# Minibinder design against a possible uridine kinase

The target is a possible uridine kinase from Enterococcaceae.

Target sequence: MEQAQVIVISGVMGSGKTTLTKALSKFFKQSITIEFDNYNIDQLINAPSIDTPIEVAVNQYDISALIIDLKTELFLNHYIFIDFPFGYRHKELAPFIDFTFYIKTPLDICFARKILRDFNSKNGLDMQEWAETYLSFARPLFLNHELFISDSVDSIIDGTLSTKEQIEIVSHFITQSI

Starting binder: DDEAAERAARFLARELERRSDPRARRYYRRLRSLLDAVERARDDERARRRAVRELVSYARFLMYFFGI

A model of the two together, with the target as the first chain:
Amino acid sequence: MEQAQVIVISGVMGSGKTTLTKALSKFFKQSITIEFDNYNIDQLINAPSIDTPIEVAVNQYDISALIIDLKTELFLNHYIFIDFPFGYRHKELAPFIDFTFYIKTPLDICFARKILRDFNSKNGLDMQEWAETYLSFARPLFLNHELFISDSVDSIIDGTLSTKEQIEIVSHFITQSI
Amino acid sequence: DDEAAERAARFLARELERRSDPRARRYYRRLRSLLDAVERARDDERARRRAVRELVSYARFLMYFFGI
């Protein structure tokens, strides 16, 4: 079997990146997903500090376990969809990437989607506290992430489109001849 | 600022504590440990700033990737 096409989907919390990544693997036969979140990157002693600019910090995340799994799957699939936060910006992953997409979702919509997904009367999460956290911490981070990462991708996907429409956009890119 | 980031980290810890999935439990344990380090350093401003930096770095990581 020829080497799989490797497609990266990036975006901030609430953008819809995981939903699209999973939907793409269902749409394209002989495909799998790899999710950055499934690796214990958070347990790595060399995770960057807050003072580290995002441009430098990206390459300090050790993704070697993800890379091992990717290499294992490269000749077993036609497509590999990777839910990955950094697009082309991580030097260890970049050589494997055929296409990368950034889901650009208005941050007010990302905020609302988080509420709908995670907040209910039973779990005790404080919506006012989330709004305060979002305005003071999360939103500035997401704006910075968007500016840094989305400039290095093959295409921007409008996060307000339906999943079907988003799949159609990705399909056009990855099925075109170079 | 550091205060906003520390409040964010405490919110994330509360959210994660309520989840039972293995990934959320891993994130919670690390975040809890970092919060405890800040408390242990409460009487040493320099040590506290270092502990808060580590905490905020981890909260930044979780914010980028926490899609649960």
């Amino acid at each position: 079997m020829e080497q799989a096409q490797v497609i990266v989907i990036s975006g901030v919390m609430g953008s819809g990146k995981t939903t699209l990544t999973k939907a793409l693997s269902k749409f394209f036969k002989q495909s799998i997903t790899i999710e950055f979140d499934n690796y214990n990157i958070d347990q790595l002693i060399n995770a960057p500090s807050i003072d580290t600019p995002i441009e430098v910090a990206v390459n300090q995340y050790d993704i070697s376990a993800l890379i091992i799994d990717l290499k294992t799957e490269l000749f077993l699939n036609h497509y590999i969809f990777i839910d990955f936060p950094f697009g082309y910006r991580h030097k260890e992953l970049a050589p494997f990437i055929d296409f990368t997409f950034y889901i650009k979702t208005p941050l007010d919509i990302c905020f609302a989607r988080k509420i709908l997904r995670d907040f209910n009367s039973k779990n005790g999460l404080d919506m006012q506290e989330w709004a305060e956290t979002y305005l003071s911490f999360a939103r500035p981070l997401f704006l910075n992430h968007e500016l840094f990462i989305s400039d290095s991708v093959d295409s921007i996907i409008d996060g307000t489109l339906s999943t079907k429409e988003q799949i159609e956009i990705v399909s056009h890119f990855i099925t075109q001849s170079i | 600022d550091d205060e906003a980031a520390e409040r964010a980290a405490r919110f994330l810890a509360r959210e994660l504590e309520r989840r039972s999935d293995p990934r959320a439990r891993r994130y919670y344990r690390r975040l809890r440990s970092l919060l405890d380090a800040v408390e242990r350093a409460r009487d040493d401003e320099r040590a506290r700033r270092r502990a808060v930096r580590e905490l905020v770095s981890y909260a930044r990581f979780l914010m980028y990737f926490f899609g649960i």

All structures and binding effects here are computed estimates, untested by experiment.

## Trial 1

Q: Binder F11 rests against target F119, E129 and W130. What does the mutation F11W do?

A: It is predicted to diminish binding greatly, so the starting design remains the parent, the best design so far. No reliable binding pose emerges, perhaps because tryptophan is too bulky here.

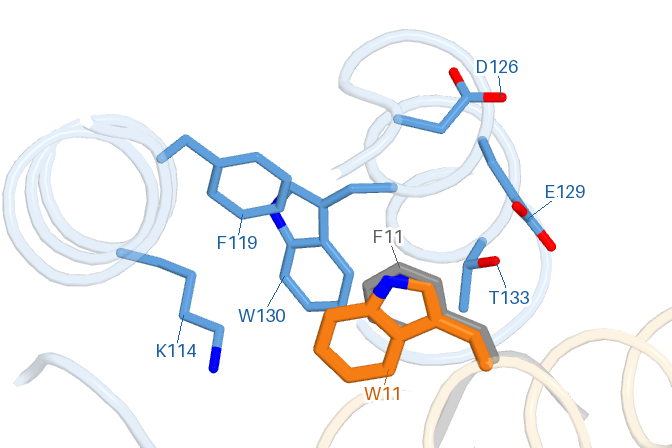
F11W near target F119, E129 and W130, with the old side chain gray, the new one orange and target residues blue. In every panel, a dashed line is a polar contact in that particular model; a bond that most other predictions lack is treated as absent in the text.

## Trial 2

Q: Binder A8 touches target F137, while binder R60 contacts target I50 and L141 and hydrogen-bonds to the I50 and T52 backbone. How do A8L and R60V fare together?

A: The pair severely underperforms in silico and is dropped. The binder cannot be placed with confidence, so no contacts reveal which mutation is responsible.

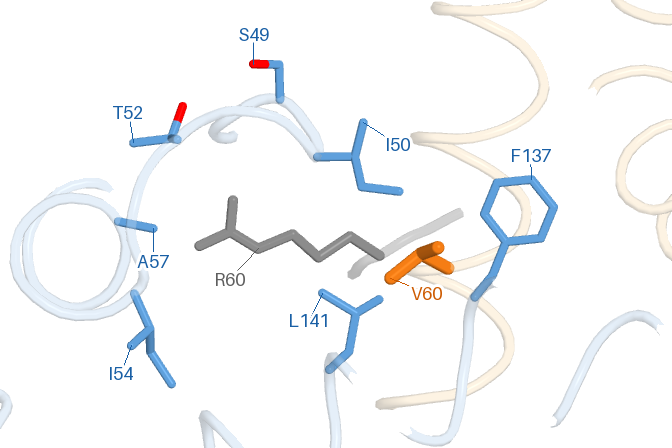
R60V with target I50, T52 and L141.

## Trial 3

Q: Binder R14 forms a salt bridge with target E129, and binder R23 hydrogen-bonds to the backbone of target D37. What follows from R14E and R23E?

A: The modelled interface deteriorates, and the parent stays. Binder E14 faces the like charge of target E129, while E23 finds no lasting partner. Glutamates probably suit these acidic surroundings poorly, though neither is tested alone.

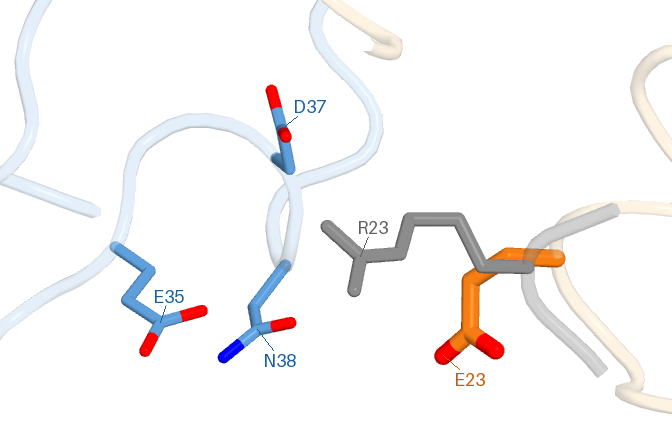
R23E beside target E35, D37 and N38.

## Trial 4

Q: What happens when A8G removes the binder methyl group lying against target F137?

A: Predicted binding is about the same, and the parent is retained. Glycine only grazes target T133 and F137, suggesting that the methyl contributes little.

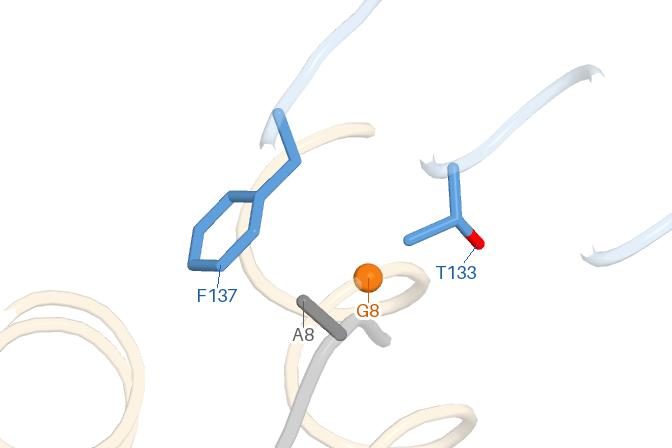
A8G with target T133 and F137.

## Trial 5

Q: Binder F11 meets target F119, E129 and W130, whereas binder R30 just brushes target D42. How do F11I and R30T compare with the parent?

A: They are computed to be unfavorable and are not kept. Binder I11 retains only target E129, and T30 has no stable contact. Losing the aromatic packing may outweigh contacts gained elsewhere, but R30T could also matter.

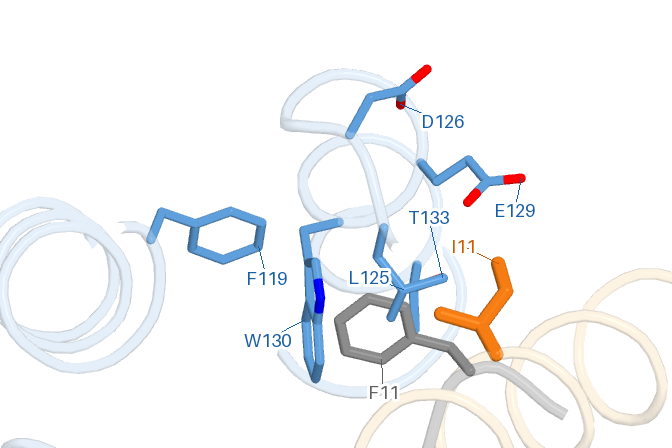
F11I among target F119, E129 and W130.

## Trial 6

Q: Binder R19 lies near the like-charged target K114, and binder R53 leans on target I50. What is the effect of R19M and R53K?

A: The variant performs much like the parent in silico and is set aside. Binder M19 has no persistent partner, and K53 forms a salt bridge with target D51. Better charge pairing may merely offset lost packing.

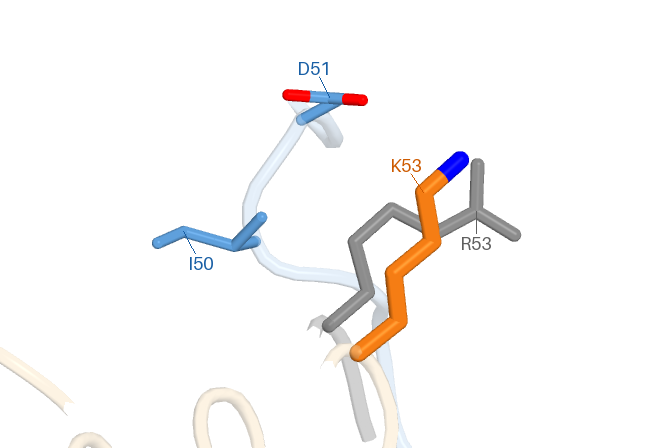
R53K near target I50 and D51.

## Trial 7

Q: Binder R23 hydrogen-bonds to the backbone of target D37, and binder F65, in helix 3, sits against target F36, P85 and F86. What about R23Q with F65S?

A: This combination is predicted to boost binding and becomes the parent. Binder Q23 hydrogen-bonds to the target backbone at D37 and Y39. Binder S65 keeps only target F36, while its neighbor Y64 picks up target F86. Either the hydrogen bonding or the repacking could be responsible.

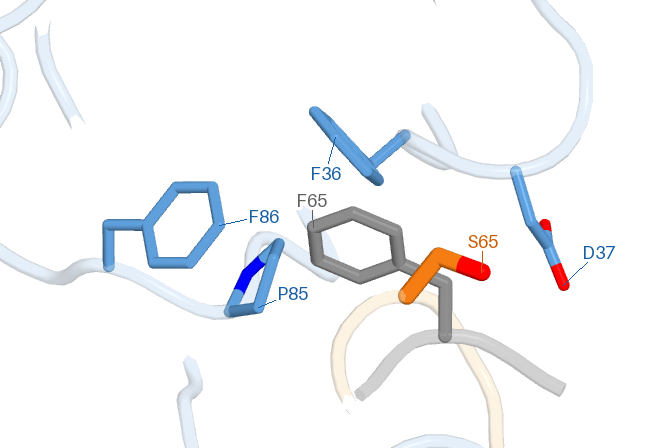
F65S with target F36, P85 and F86.

## Trial 8

Q: Binder Y27, in helix 2, rests on target D42. How does Y27P fare?

A: The computed effect is roughly neutral, and tyrosine stays. Proline makes no sustained target contact, and binder Q23 loses its hydrogen bonds to the target backbone, which suggests these interactions are dispensable.

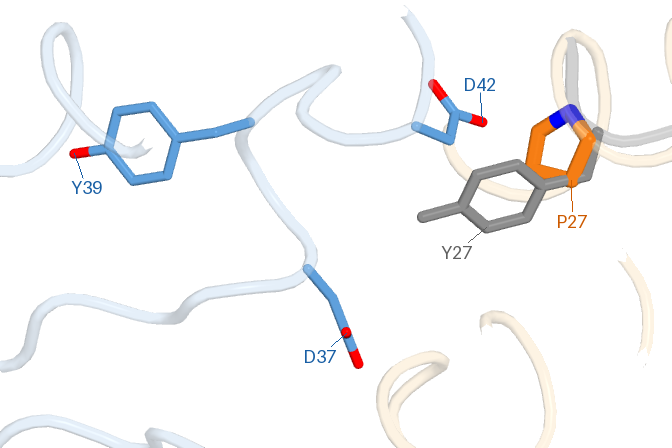
Y27P near target D37, Y39 and D42.

## Trial 9

Q: Binder F11 still contacts target F119, E129 and W130. What does F11K bring?

A: The modelled interface deteriorates sharply, so the parent stands. No dependable pose is found. Although lysine could in principle pair with target E129, this result and those for tryptophan and isoleucine suggest a preference for a ring of phenylalanine's size.

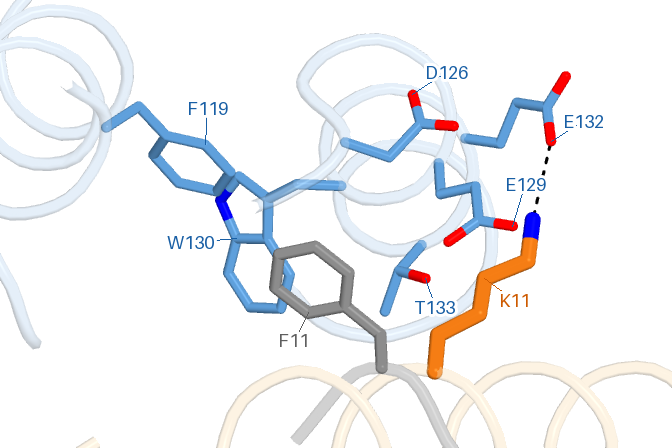
F11K with target F119, E129 and W130.

## Trial 10

Q: Binder R60 contacts target I50 and L141 and hydrogen-bonds to the S49, I50 and T52 backbone. Binder M63 nestles among target W130, F137, A138, L141 and F142. What do R60E and M63F do?

A: Expected binding hardly changes, and neither is adopted. Binder E60 lacks those hydrogen bonds but touches target F137 and L141, while binder F63 adds target M13. A loss and a gain may cancel, or both may be minor.

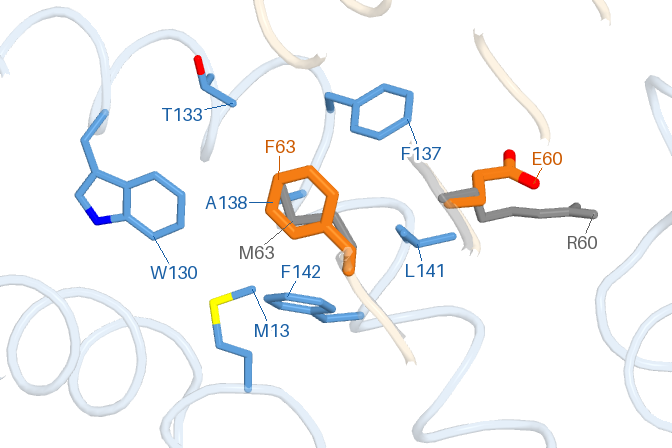
M63F and R60E with target M13, W130, F137 and L141.

## Trial 11

Q: Binder F66, in the terminal loop, lies against target D37. Does F66W make a difference?

A: It is about level with the parent in silico and is not carried forward. Tryptophan contacts target M13 instead, apparently an even trade.

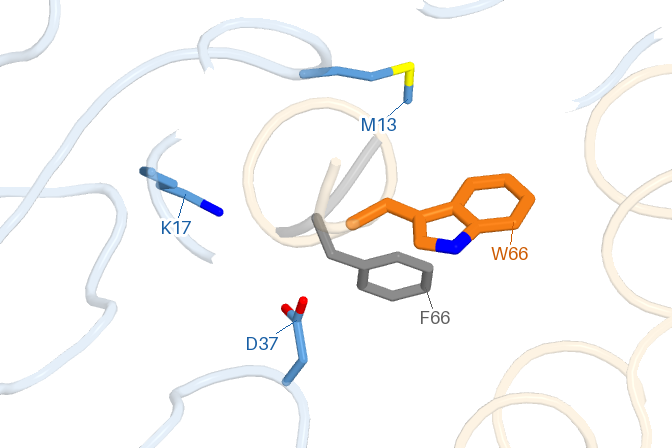
F66W beside target M13, K17 and D37.

## Trial 12

Q: Binder R30 skims target D42, and the backbone of binder I68 hydrogen-bonds to target K114 and R117. What results from R30Y and I68A?

A: Together they are predicted to diminish binding, leaving the parent in place. Binder Y30 also scarcely reaches target D42, and binder A68 keeps only the bond to target R117. The smaller residue may seat the tail less well, although its effect is not isolated.

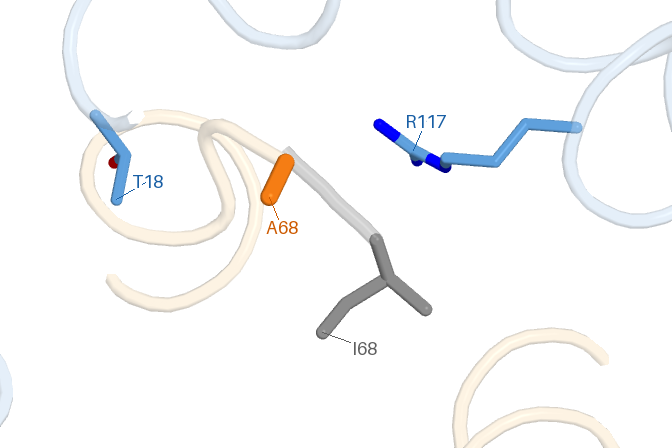
I68A near target T18 and R117, with the old binder overlaid on the new pose.

## Trial 13

Q: Binder A8, in helix 1, touches target F137. How does the design respond to A8W?

A: The modelled interface improves, making this the new parent. Tryptophan spreads across target W130, T133, Y134, F137 and A138, and binder R7 replaces R14 in the salt bridge to target E129. The broad ring probably buries an aromatic patch that alanine and glycine leave exposed. Leucine's earlier result may reflect its different shape or the accompanying R60V.

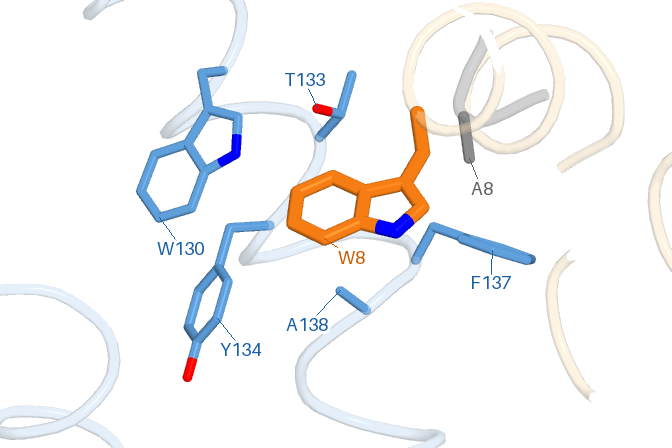
A8W with target W130, T133, Y134, F137 and A138.

## Trial 14

Q: Binder L12 contacts target M13, and binder R26 hydrogen-bonds to target N40 and the D37 backbone. What happens with L12F and R26Q?

A: The pair is computed to be strongly unfavorable and is discarded. Binder F12 has no consistent target contact, Q26 hardly reaches target N40, and binder R7 gives its salt bridge back to R14. Poor fit of the ring, glutamine's shorter reach or both may be responsible.

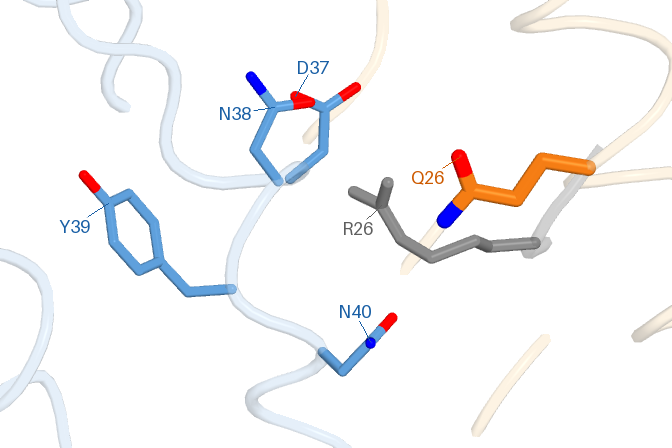
R26Q near target D37, N38, Y39 and N40.

## Trial 15

Q: In helix 3, binder V56 meets target I50 and F137, and binder Y58 hydrogen-bonds to target D42. How do V56T and Y58F perform?

A: The variant outperforms the parent in silico and replaces it. Both positions keep their packing partners, though F58 cannot make the hydrogen bond. Elsewhere, binder R7 gains a hydrogen bond to target T133, and binder R60 loses its bond to target I50. These contacts do not clearly explain the gain.

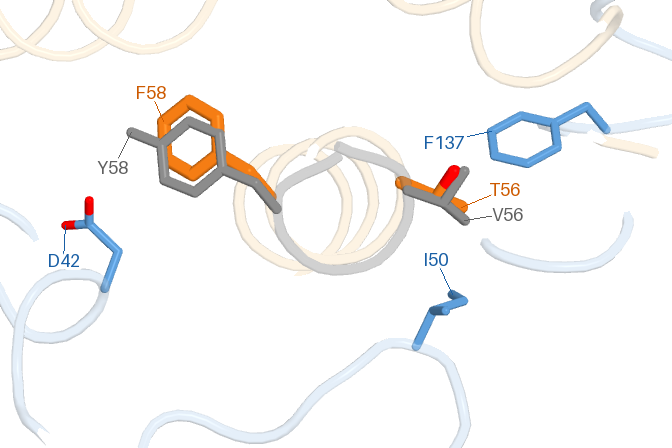
V56T and Y58F with target D42, I50 and F137.

## Trial 16

Q: Binder A4 makes glancing contact with target T133, S136 and F137. What does A4E do?

A: It underperforms in silico by a wide margin, and the parent is kept. The pose becomes uncertain, possibly because a longer, charged side chain fits poorly so near target F137.

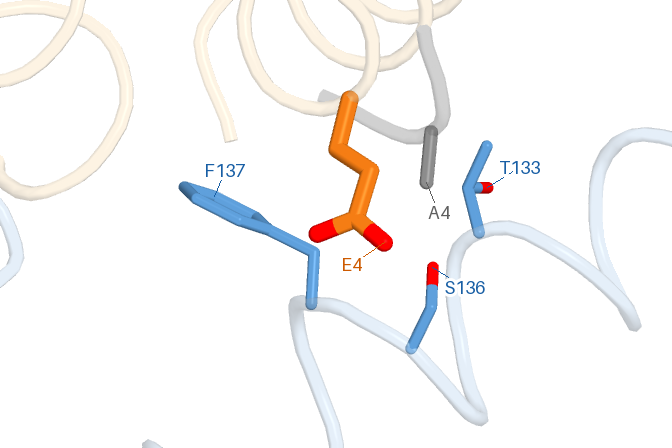
A4E beside target T133, S136 and F137.

## What the target wants

The best design comes from trial 15, carries A8W, R23Q, V56T, Y58F and F65S, and far outperforms the start in silico, with a confidently predicted interface.

Final binder: DDEAAERWARFLARELERRSDPQARRYYRRLRSLLDAVERARDDERARRRAVRELTSFARFLMYSFGI

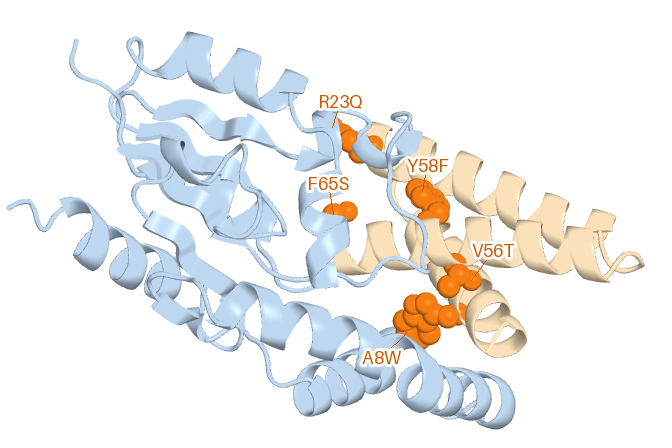
The final complex, with the target pale blue, the binder pale orange and side chains that differ from the start as orange spheres.

The predictions favor aromatic cover of the target surface around W130 and F137: tryptophan at binder position 8, the only gain traced to a single mutation, and phenylalanine at 11. Binder L12, F61, M63 and Y64 extend the hydrophobic packing, though their individual contributions are untested.

Around this core, the favored design matches charges. Binder R7, R14, R26 and R30 pair with target E129, D126 and D42, and binder E15 with target K114 and R117. Binder R60 hydrogen-bonds to the target backbone at S49 and T52, although glutamate is tolerated there alongside M63F. Binder Q23 with S65, and T56 with F58, are supported only as pairs.

The predictions argue against tryptophan or lysine at binder position 11 and glutamate at 4. They also disfavor the combinations A8L with R60V, L12F with R26Q and, less severely, R14E with R23E, F11I with R30T, and R30Y with I68A. Binder positions 19, 27, 53 and 66 appear more forgiving.